# The interface between a minibinder and methylmalonyl-CoA epimerase

The starting design was a three-helix minibinder of 63 residues that could not be placed with confidence on its target, the methylmalonyl-CoA epimerase of a candidate division TA06 bacterium. All structures and all changes in binding were computed, and none was measured.

Target sequence: MIREMDHIGIAVENIEKAIETYTRLFGVTVDHREELSERSLEVAFLKVGDVMLELICPTSEESIVHKFLENKGEGLHHLCFKTDNVEETVQELKNQSFRLAQMPAKGAHGRIVAFLHPRDCHGVLIELAQEA

Starting sequence: NKEEYSKMLKEELKEKIKELVKKNPDDDDIYLIAEAIMRTIEYADDDEVLKYIKLLDEELEKN

Here is the predicted structure of the unmutated complex.
């Protein structure tokens, strides 16, 4: 079952500006940053309570997030929620007619992740994550 | 060898994802779905990559 939010992904055009904005807004500091060269992205994580904000910024025009920004502008990219068992959760959601954008698969840090089709979620990309 | 094969499969999947996005420039959902798949490729085994390739081939054949 889906339990609690894990993180919120926000697409931004300038990661330094976004970091400045959100660290000032929430009174927090950057938890860590990463470059994801294979996806042409830079990401920054800010911990706000028990939820991470993941700021996602393209480093080149090759990034799919760059195409997202061109089409939709800056803003919410995805929401991630924790589940105890992603396979069981996905099966239950399929029985309720939710489509998958991505089947359960390995993600970062040994997690199992799946994504619901945004068409079934009012245009919001929902990620489900099971801890290893 | 197997490692070169696995790299070839992942590159094939990446190219199909890019093709899907290029073919659907006005689809609001495509950019989200494409990035969702891209996030997991580096952790995927060959069976998972092949499943995605099949699904994308089916999607690319629509229209």

Each trial introduced one or more replacements into the parent sequence, the best design up to that point, and was judged against it.

## The binder's second and third helices

In the first trial, E48D was predicted to be neutral and was not kept. It shortened an acidic side chain on the third helix, and neither version had a reliable pose from which to read contacts.

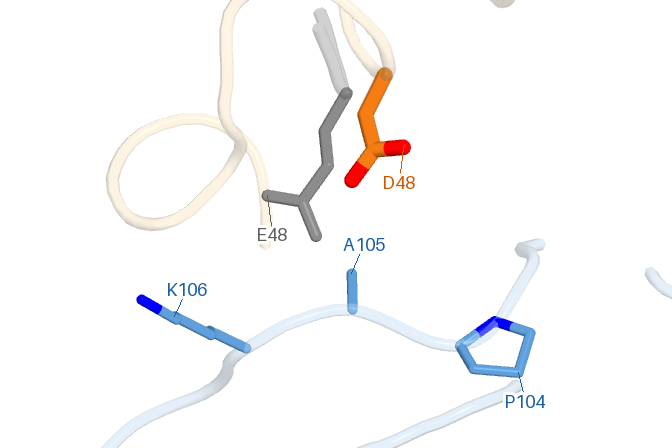
E48D near target Pro104, Ala105 and Lys106, with the old side chain in gray, the new one in orange and target residues in blue. Throughout, dashed lines are the polar contacts of just the one model drawn; the text follows the consensus of the predictions, so the two can differ.

Together, D28N, D29E and E35K lowered computed binding and were discarded. They made the second helix less acidic, but with the pose still uncertain, no contact or single replacement could be blamed.

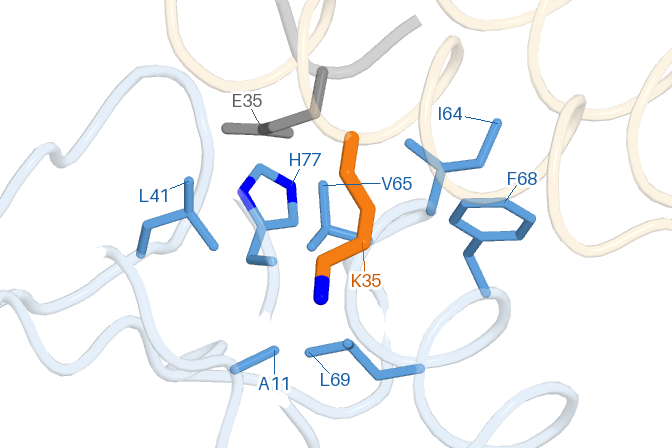
E35K with target Leu41, Ile64, Val65, Phe68 and His77.

I37T with T40S left the modelled interaction about the same. These smaller side chains on the second helix did not settle the pose, and the parent sequence stood.

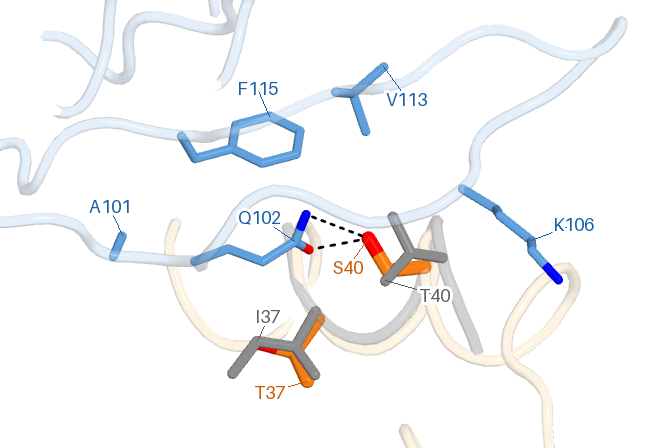
I37T and T40S with target Ala101, Gln102, Val113 and Phe115.

R39Q was predicted to be beneficial and entered the parent sequence. The binder now took a well-defined position, with Gln39 on its second helix lying against target Arg39 and Phe115. Removing a positive charge beside the target's arginine probably relieved repulsion while keeping a side chain long enough to pack.

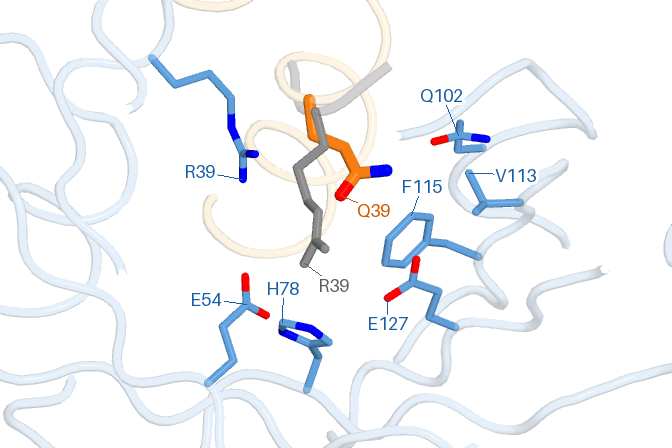
R39Q with target Arg39, Glu54, Phe115 and Glu127.

E35D weakened the modelled interaction and was dropped. Binder Glu35 had formed a salt bridge with target Arg39 and rested against Ile64, Val65 and His77, whereas the aspartate variant had no dependable pose. Since the charge was unchanged, the shorter reach was the likely problem.

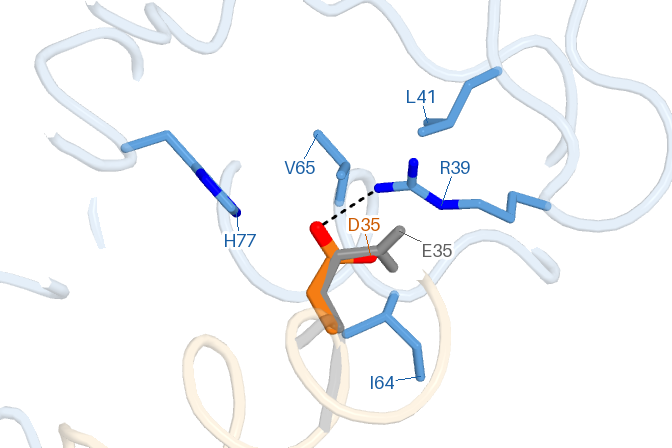
E35D with target Arg39, Ile64, Val65 and His77.

## The surface around target Phe68 and the interface rim

With Y31I, computed binding went up sharply, and the replacement was carried forward. Binder Tyr31 had lain against Lys67, Phe68 and Asn71 on a target helix; isoleucine kept Lys67 and Phe68 but left Asn71. The backbone of binder Pro25 now hydrogen-bonded to that asparagine and binder Asp28 reached target Lys72, although binder Glu35 lost target His77. The smaller side chain may have let the neighbouring binder loop settle closer.

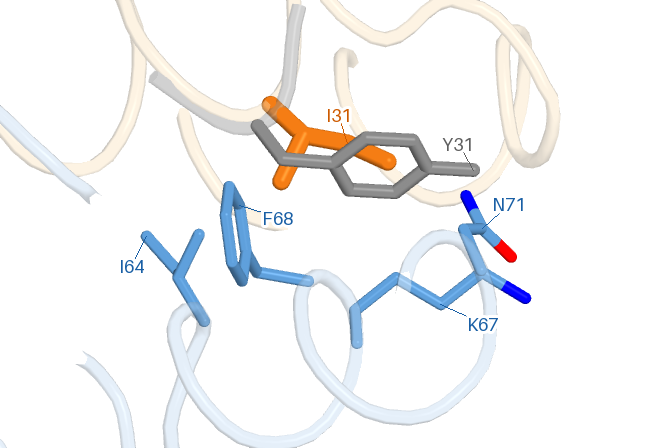
Y31I with target Ile64, Lys67, Phe68 and Asn71.

E48Q was expected neither to help nor to hurt, and was not retained. Binder Glu48 had only grazed target Pro104 and Ala105, while glutamine packed against Ala105. A close approach between the negative charges of binder Glu11 and target Glu38 also disappeared, without evident benefit.

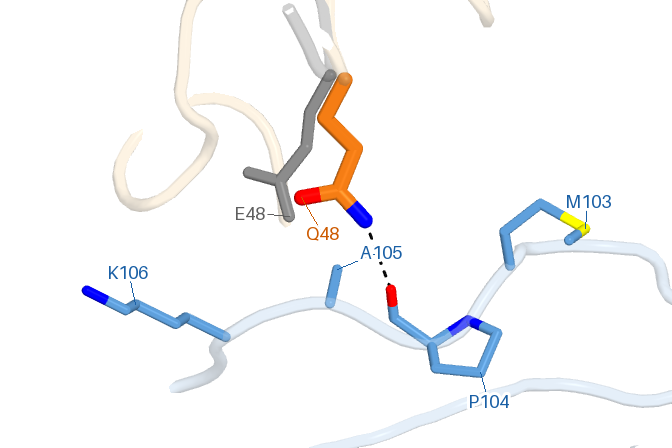
E48Q with target Met103, Pro104, Ala105 and Lys106.

L32N was predicted to be strongly deleterious, so leucine stayed. From the second helix, binder Leu32 had nestled among target Phe68, His77, Pro118 and Leu125. Asparagine touched only Leu125, and binder Ile33 also lost Pro118. A polar amide probably made a poor filling for this largely nonpolar site, where it would shed water with little compensation.

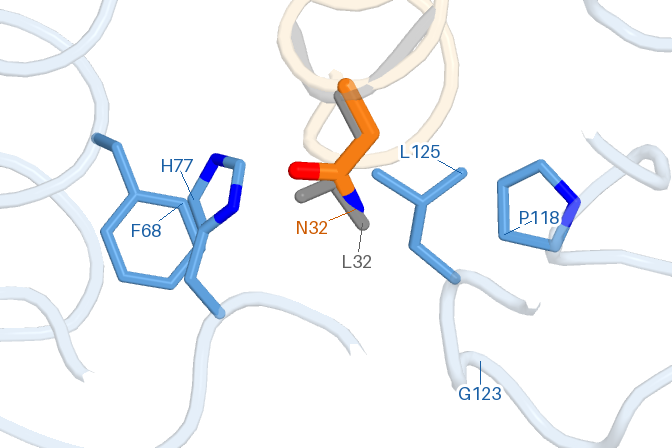
L32N with target Phe68, His77, Pro118 and Leu125.

Computed binding held steady with D26K, leaving the parent sequence unchanged. Aspartate and lysine alike merely brushed target Asn71 from the binder's first loop, which may explain why reversing the charge mattered so little.

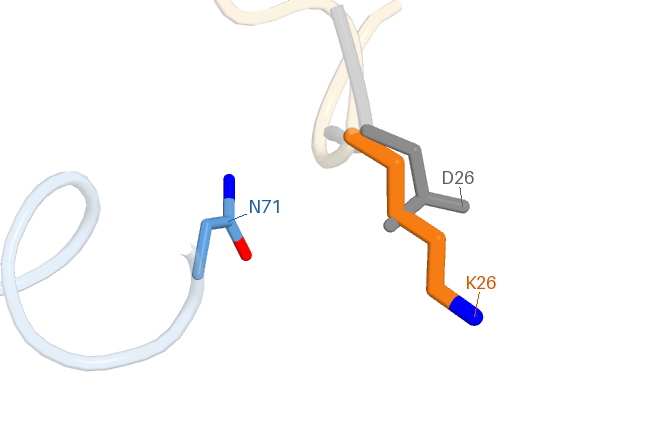
D26K beside target Asn71.

The combination of L32I, A36Q and E48D made the modelled interaction much weaker and was rejected. Binder Leu32 had occupied its nonpolar site, Ala36 had sat against target Phe115 and Glu48 had been peripheral; the variant could not be reliably placed. Altered branching at position 32 or added bulk at 36 could have spoiled the fit, but their effects were not separated.

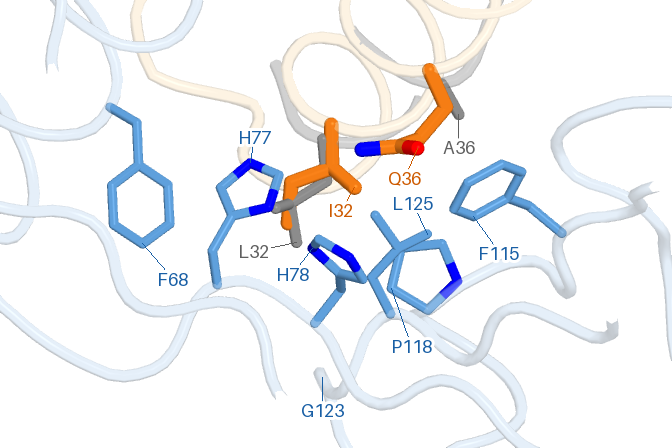
L32I and A36Q, laid onto the earlier design's pose, with target Phe68, His77, Phe115 and Leu125.

## The target's Ala101 loop and the region around its Arg39

I37K with K51E was expected to help, and both joined the parent sequence. Binder Ile37 had packed against target Gln102, whereas lysine donated a hydrogen bond to the backbone of target Ala101. On the third helix, Lys51 had touched target Met103, but Glu51 had no lasting partner. Binder Glu35 regained target His77, while binder Tyr52 lost its packing against target Gln102 and its hydrogen bond to the Met103 backbone. The new bond from lysine may have contributed, though neither replacement was tested alone.

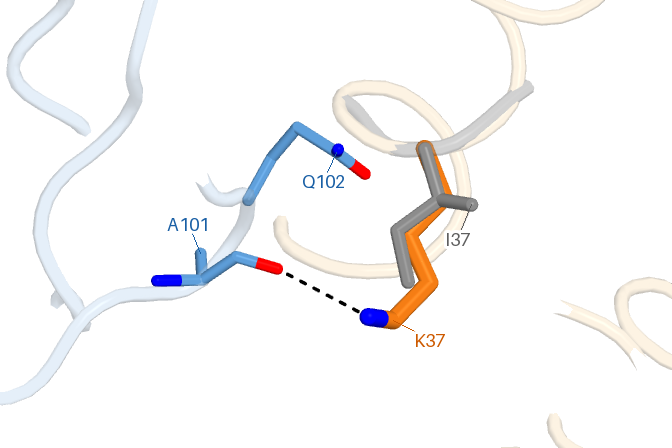
I37K with target Ala101 and Gln102.

I31Y and Q39R, which restored starting residues, sent computed binding down steeply and were not kept. Binder Tyr31 spread over target Ile64, Lys67, Phe68 and Asn71, while binder Val21, Pro25 and Asp28 lost their contacts along that helix. Binder Arg39 gained salt bridges to target Glu54 and Glu127 and a hydrogen bond to His78, but lay close to the target's own Arg39. Binder Lys14 and Glu42 also reached target Glu38. Repulsion and lost contacts apparently outweighed these gains, in keeping with the earlier single replacements.

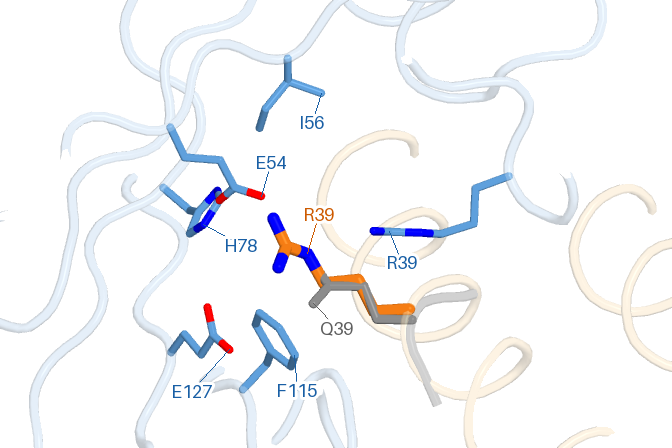
Q39R with target Arg39, Glu54, His78, Phe115 and Glu127.

E35V was expected to hurt badly, and glutamate remained. Valine still touched target Ile64 and His77 but gave up Val65 and the salt bridge to Arg39. Binder Val21 lost target Ile64 and binder Leu32 lost His77, and a new salt bridge from binder Asp45 to target Lys106 did not compensate. Taken with E35D, this suggested that position 35 needed both charge and length.

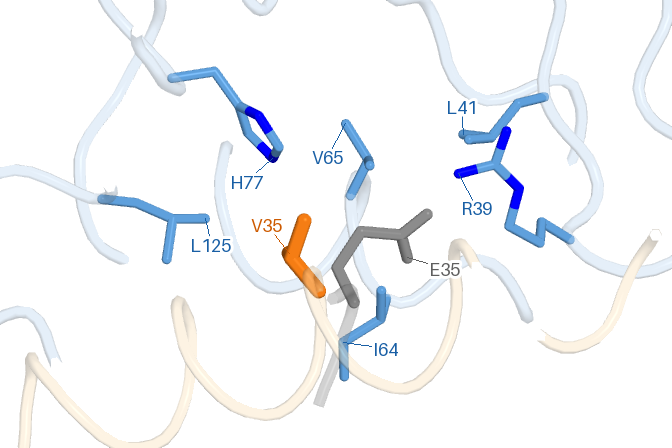
E35V with target Arg39, Ile64, Val65 and His77.

## The flanks at target Ile64, Asn71 and Gln102

The modelled interaction grew stronger with K18Y, T40V and D45T, and all were adopted. On the binder's first helix, position 18 exchanged a salt bridge with target Glu62 for packing against Ile64, which binder Glu35 ceased to touch. Binder Val40 met target Gln102 and Ala105 as threonine had, with a methyl in place of the hydroxyl, and loop position 45 had no stable contact in either form. More nonpolar packing is a plausible explanation, but the gain belongs to the set.

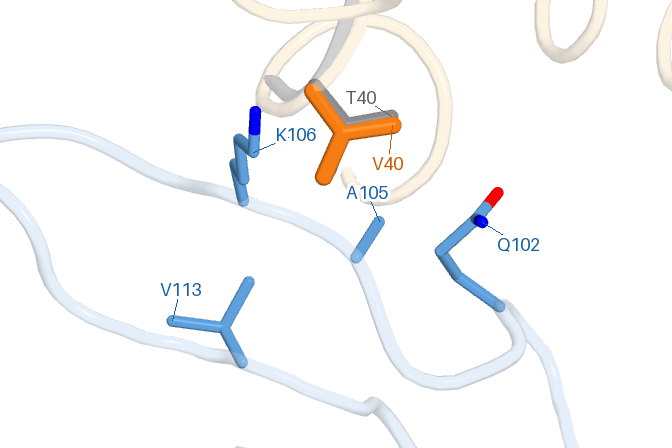
T40V with target Gln102, Ala105, Lys106 and Val113.

D28N paired with A44M was predicted to be highly deleterious and was set aside. Binder Asn28 stayed against target Lys72 and added a hydrogen bond to Asn71. In the binder's second loop, Met44 skimmed target Gln102, where alanine had made no steady contact. Binder Val21 and Tyr52 lost their packing against target Ile64 and Met103, respectively, although binder Glu35 regained Ile64 and Lys37 hydrogen-bonded to Gln102.

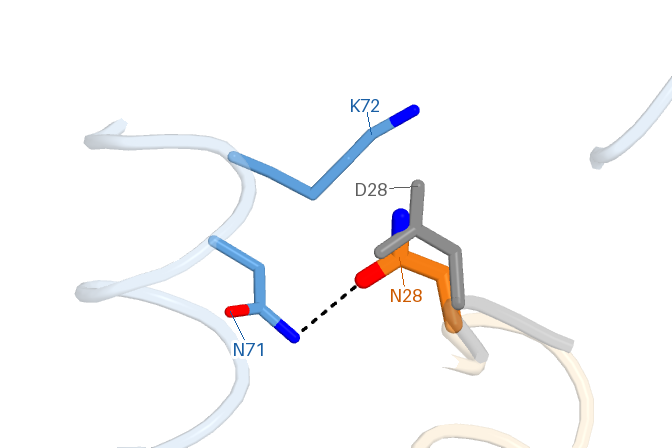
D28N, from the paired trial, with target Asn71 and Lys72.

D28N alone left computed binding essentially unchanged and was not adopted. The same hydrogen bond to target Asn71 formed and the Lys72 contact persisted, with no losses elsewhere. This implicated A44M in the preceding decline, at least alongside Asn28, perhaps because its bulk shifted the binder's helices.

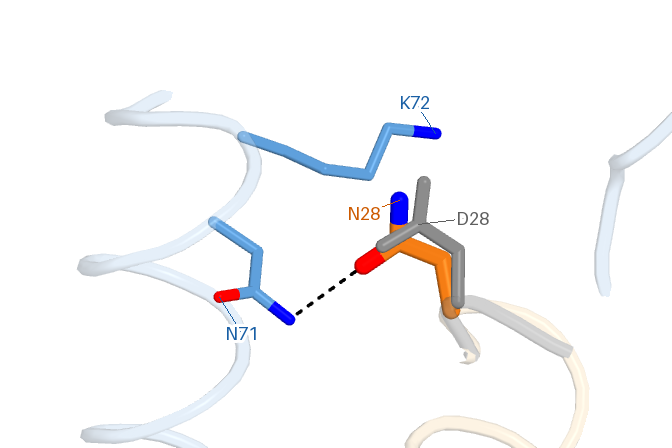
D28N alone with target Asn71 and Lys72.

Y43W was predicted to be neutral, and the parent sequence kept its tyrosine. At the end of the second helix, either ring lay across target Lys106, Gly107 and Ala108. The larger ring brought no evident advantage, even with an added contact between binder Ala36 and target Leu125.

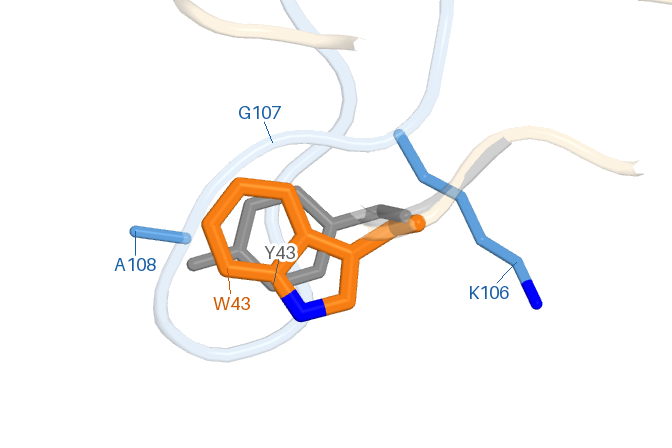
Y43W with target Lys106, Gly107 and Ala108.

A34I with Y52P greatly weakened the modelled interaction and was discarded. Binder Ala34 had touched target Ile64, and binder Tyr52 had hydrogen-bonded to target Gln102 and leaned on Met103; the variant had no trustworthy pose. Isoleucine may have crowded the interface, or proline, which lacks a backbone amide hydrogen, may have disrupted the third helix.

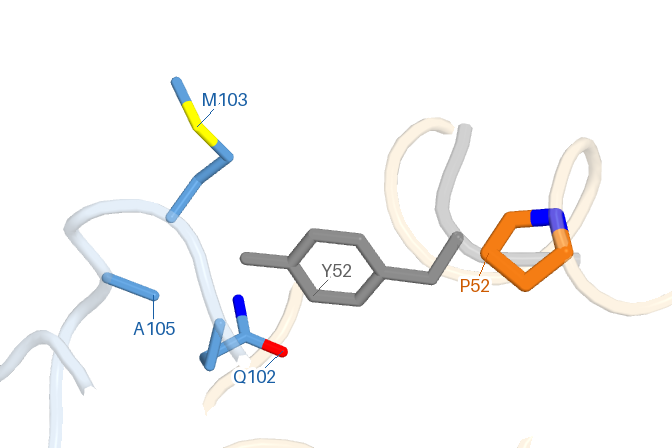
Y52P with target Gln102, Met103 and Ala105.

## The interface as a whole

The best design carried K18Y, Y31I, I37K, R39Q, T40V, D45T and K51E. Its predicted binding was far stronger than that of the starting design, and its interface was modelled with confidence.

Final sequence: NKEEYSKMLKEELKEKIYELVKKNPDDDDIILIAEAKMQVIEYATDDEVLEYIKLLDEELEKN

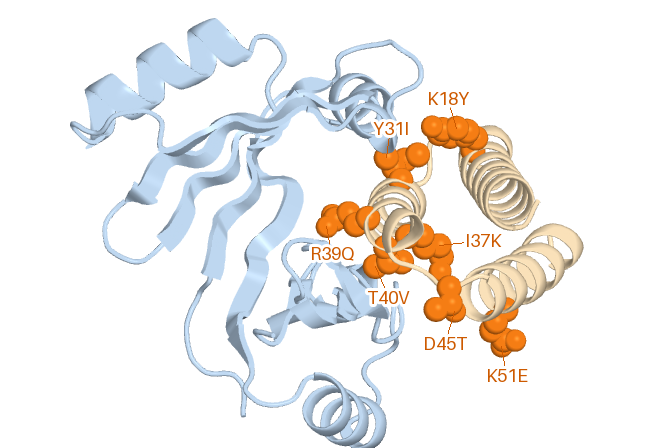
The whole final complex, with the target in pale blue, the binder in pale orange and side chains that differ from the start as orange spheres.

The predictions favor a binder whose second helix carries the interface. They prefer a compact hydrophobic residue at position 31 against target Lys67 and Phe68, and leucine at 32 among target Phe68, His77, Pro118 and Leu125. Target Arg39 is best met by a full-length glutamate at binder position 35 and a neutral glutamine at 39. At 43, either tyrosine or tryptophan can cover target Lys106 to Ala108.

Support is less direct for positions changed only in groups. The favored design has Tyr18 and Ala34 against target Ile64, Ala36 against target Phe115, and Lys37, Val40 and Tyr52 along the target stretch from Ala101 to Ala105. The replacements tried singly at binder positions 26, 28 and 48 made little predicted difference.

The predictions argue against tyrosine at 31, asparagine at 32, aspartate or valine at 35 and arginine at 39, and more tentatively against bulk at 34, 36 or 44 and proline at 52. Extra hydrogen bonds and salt bridges did not reliably raise computed binding, so the predictions favor preserving the central packing and the charge pairing at target Arg39 before adding others.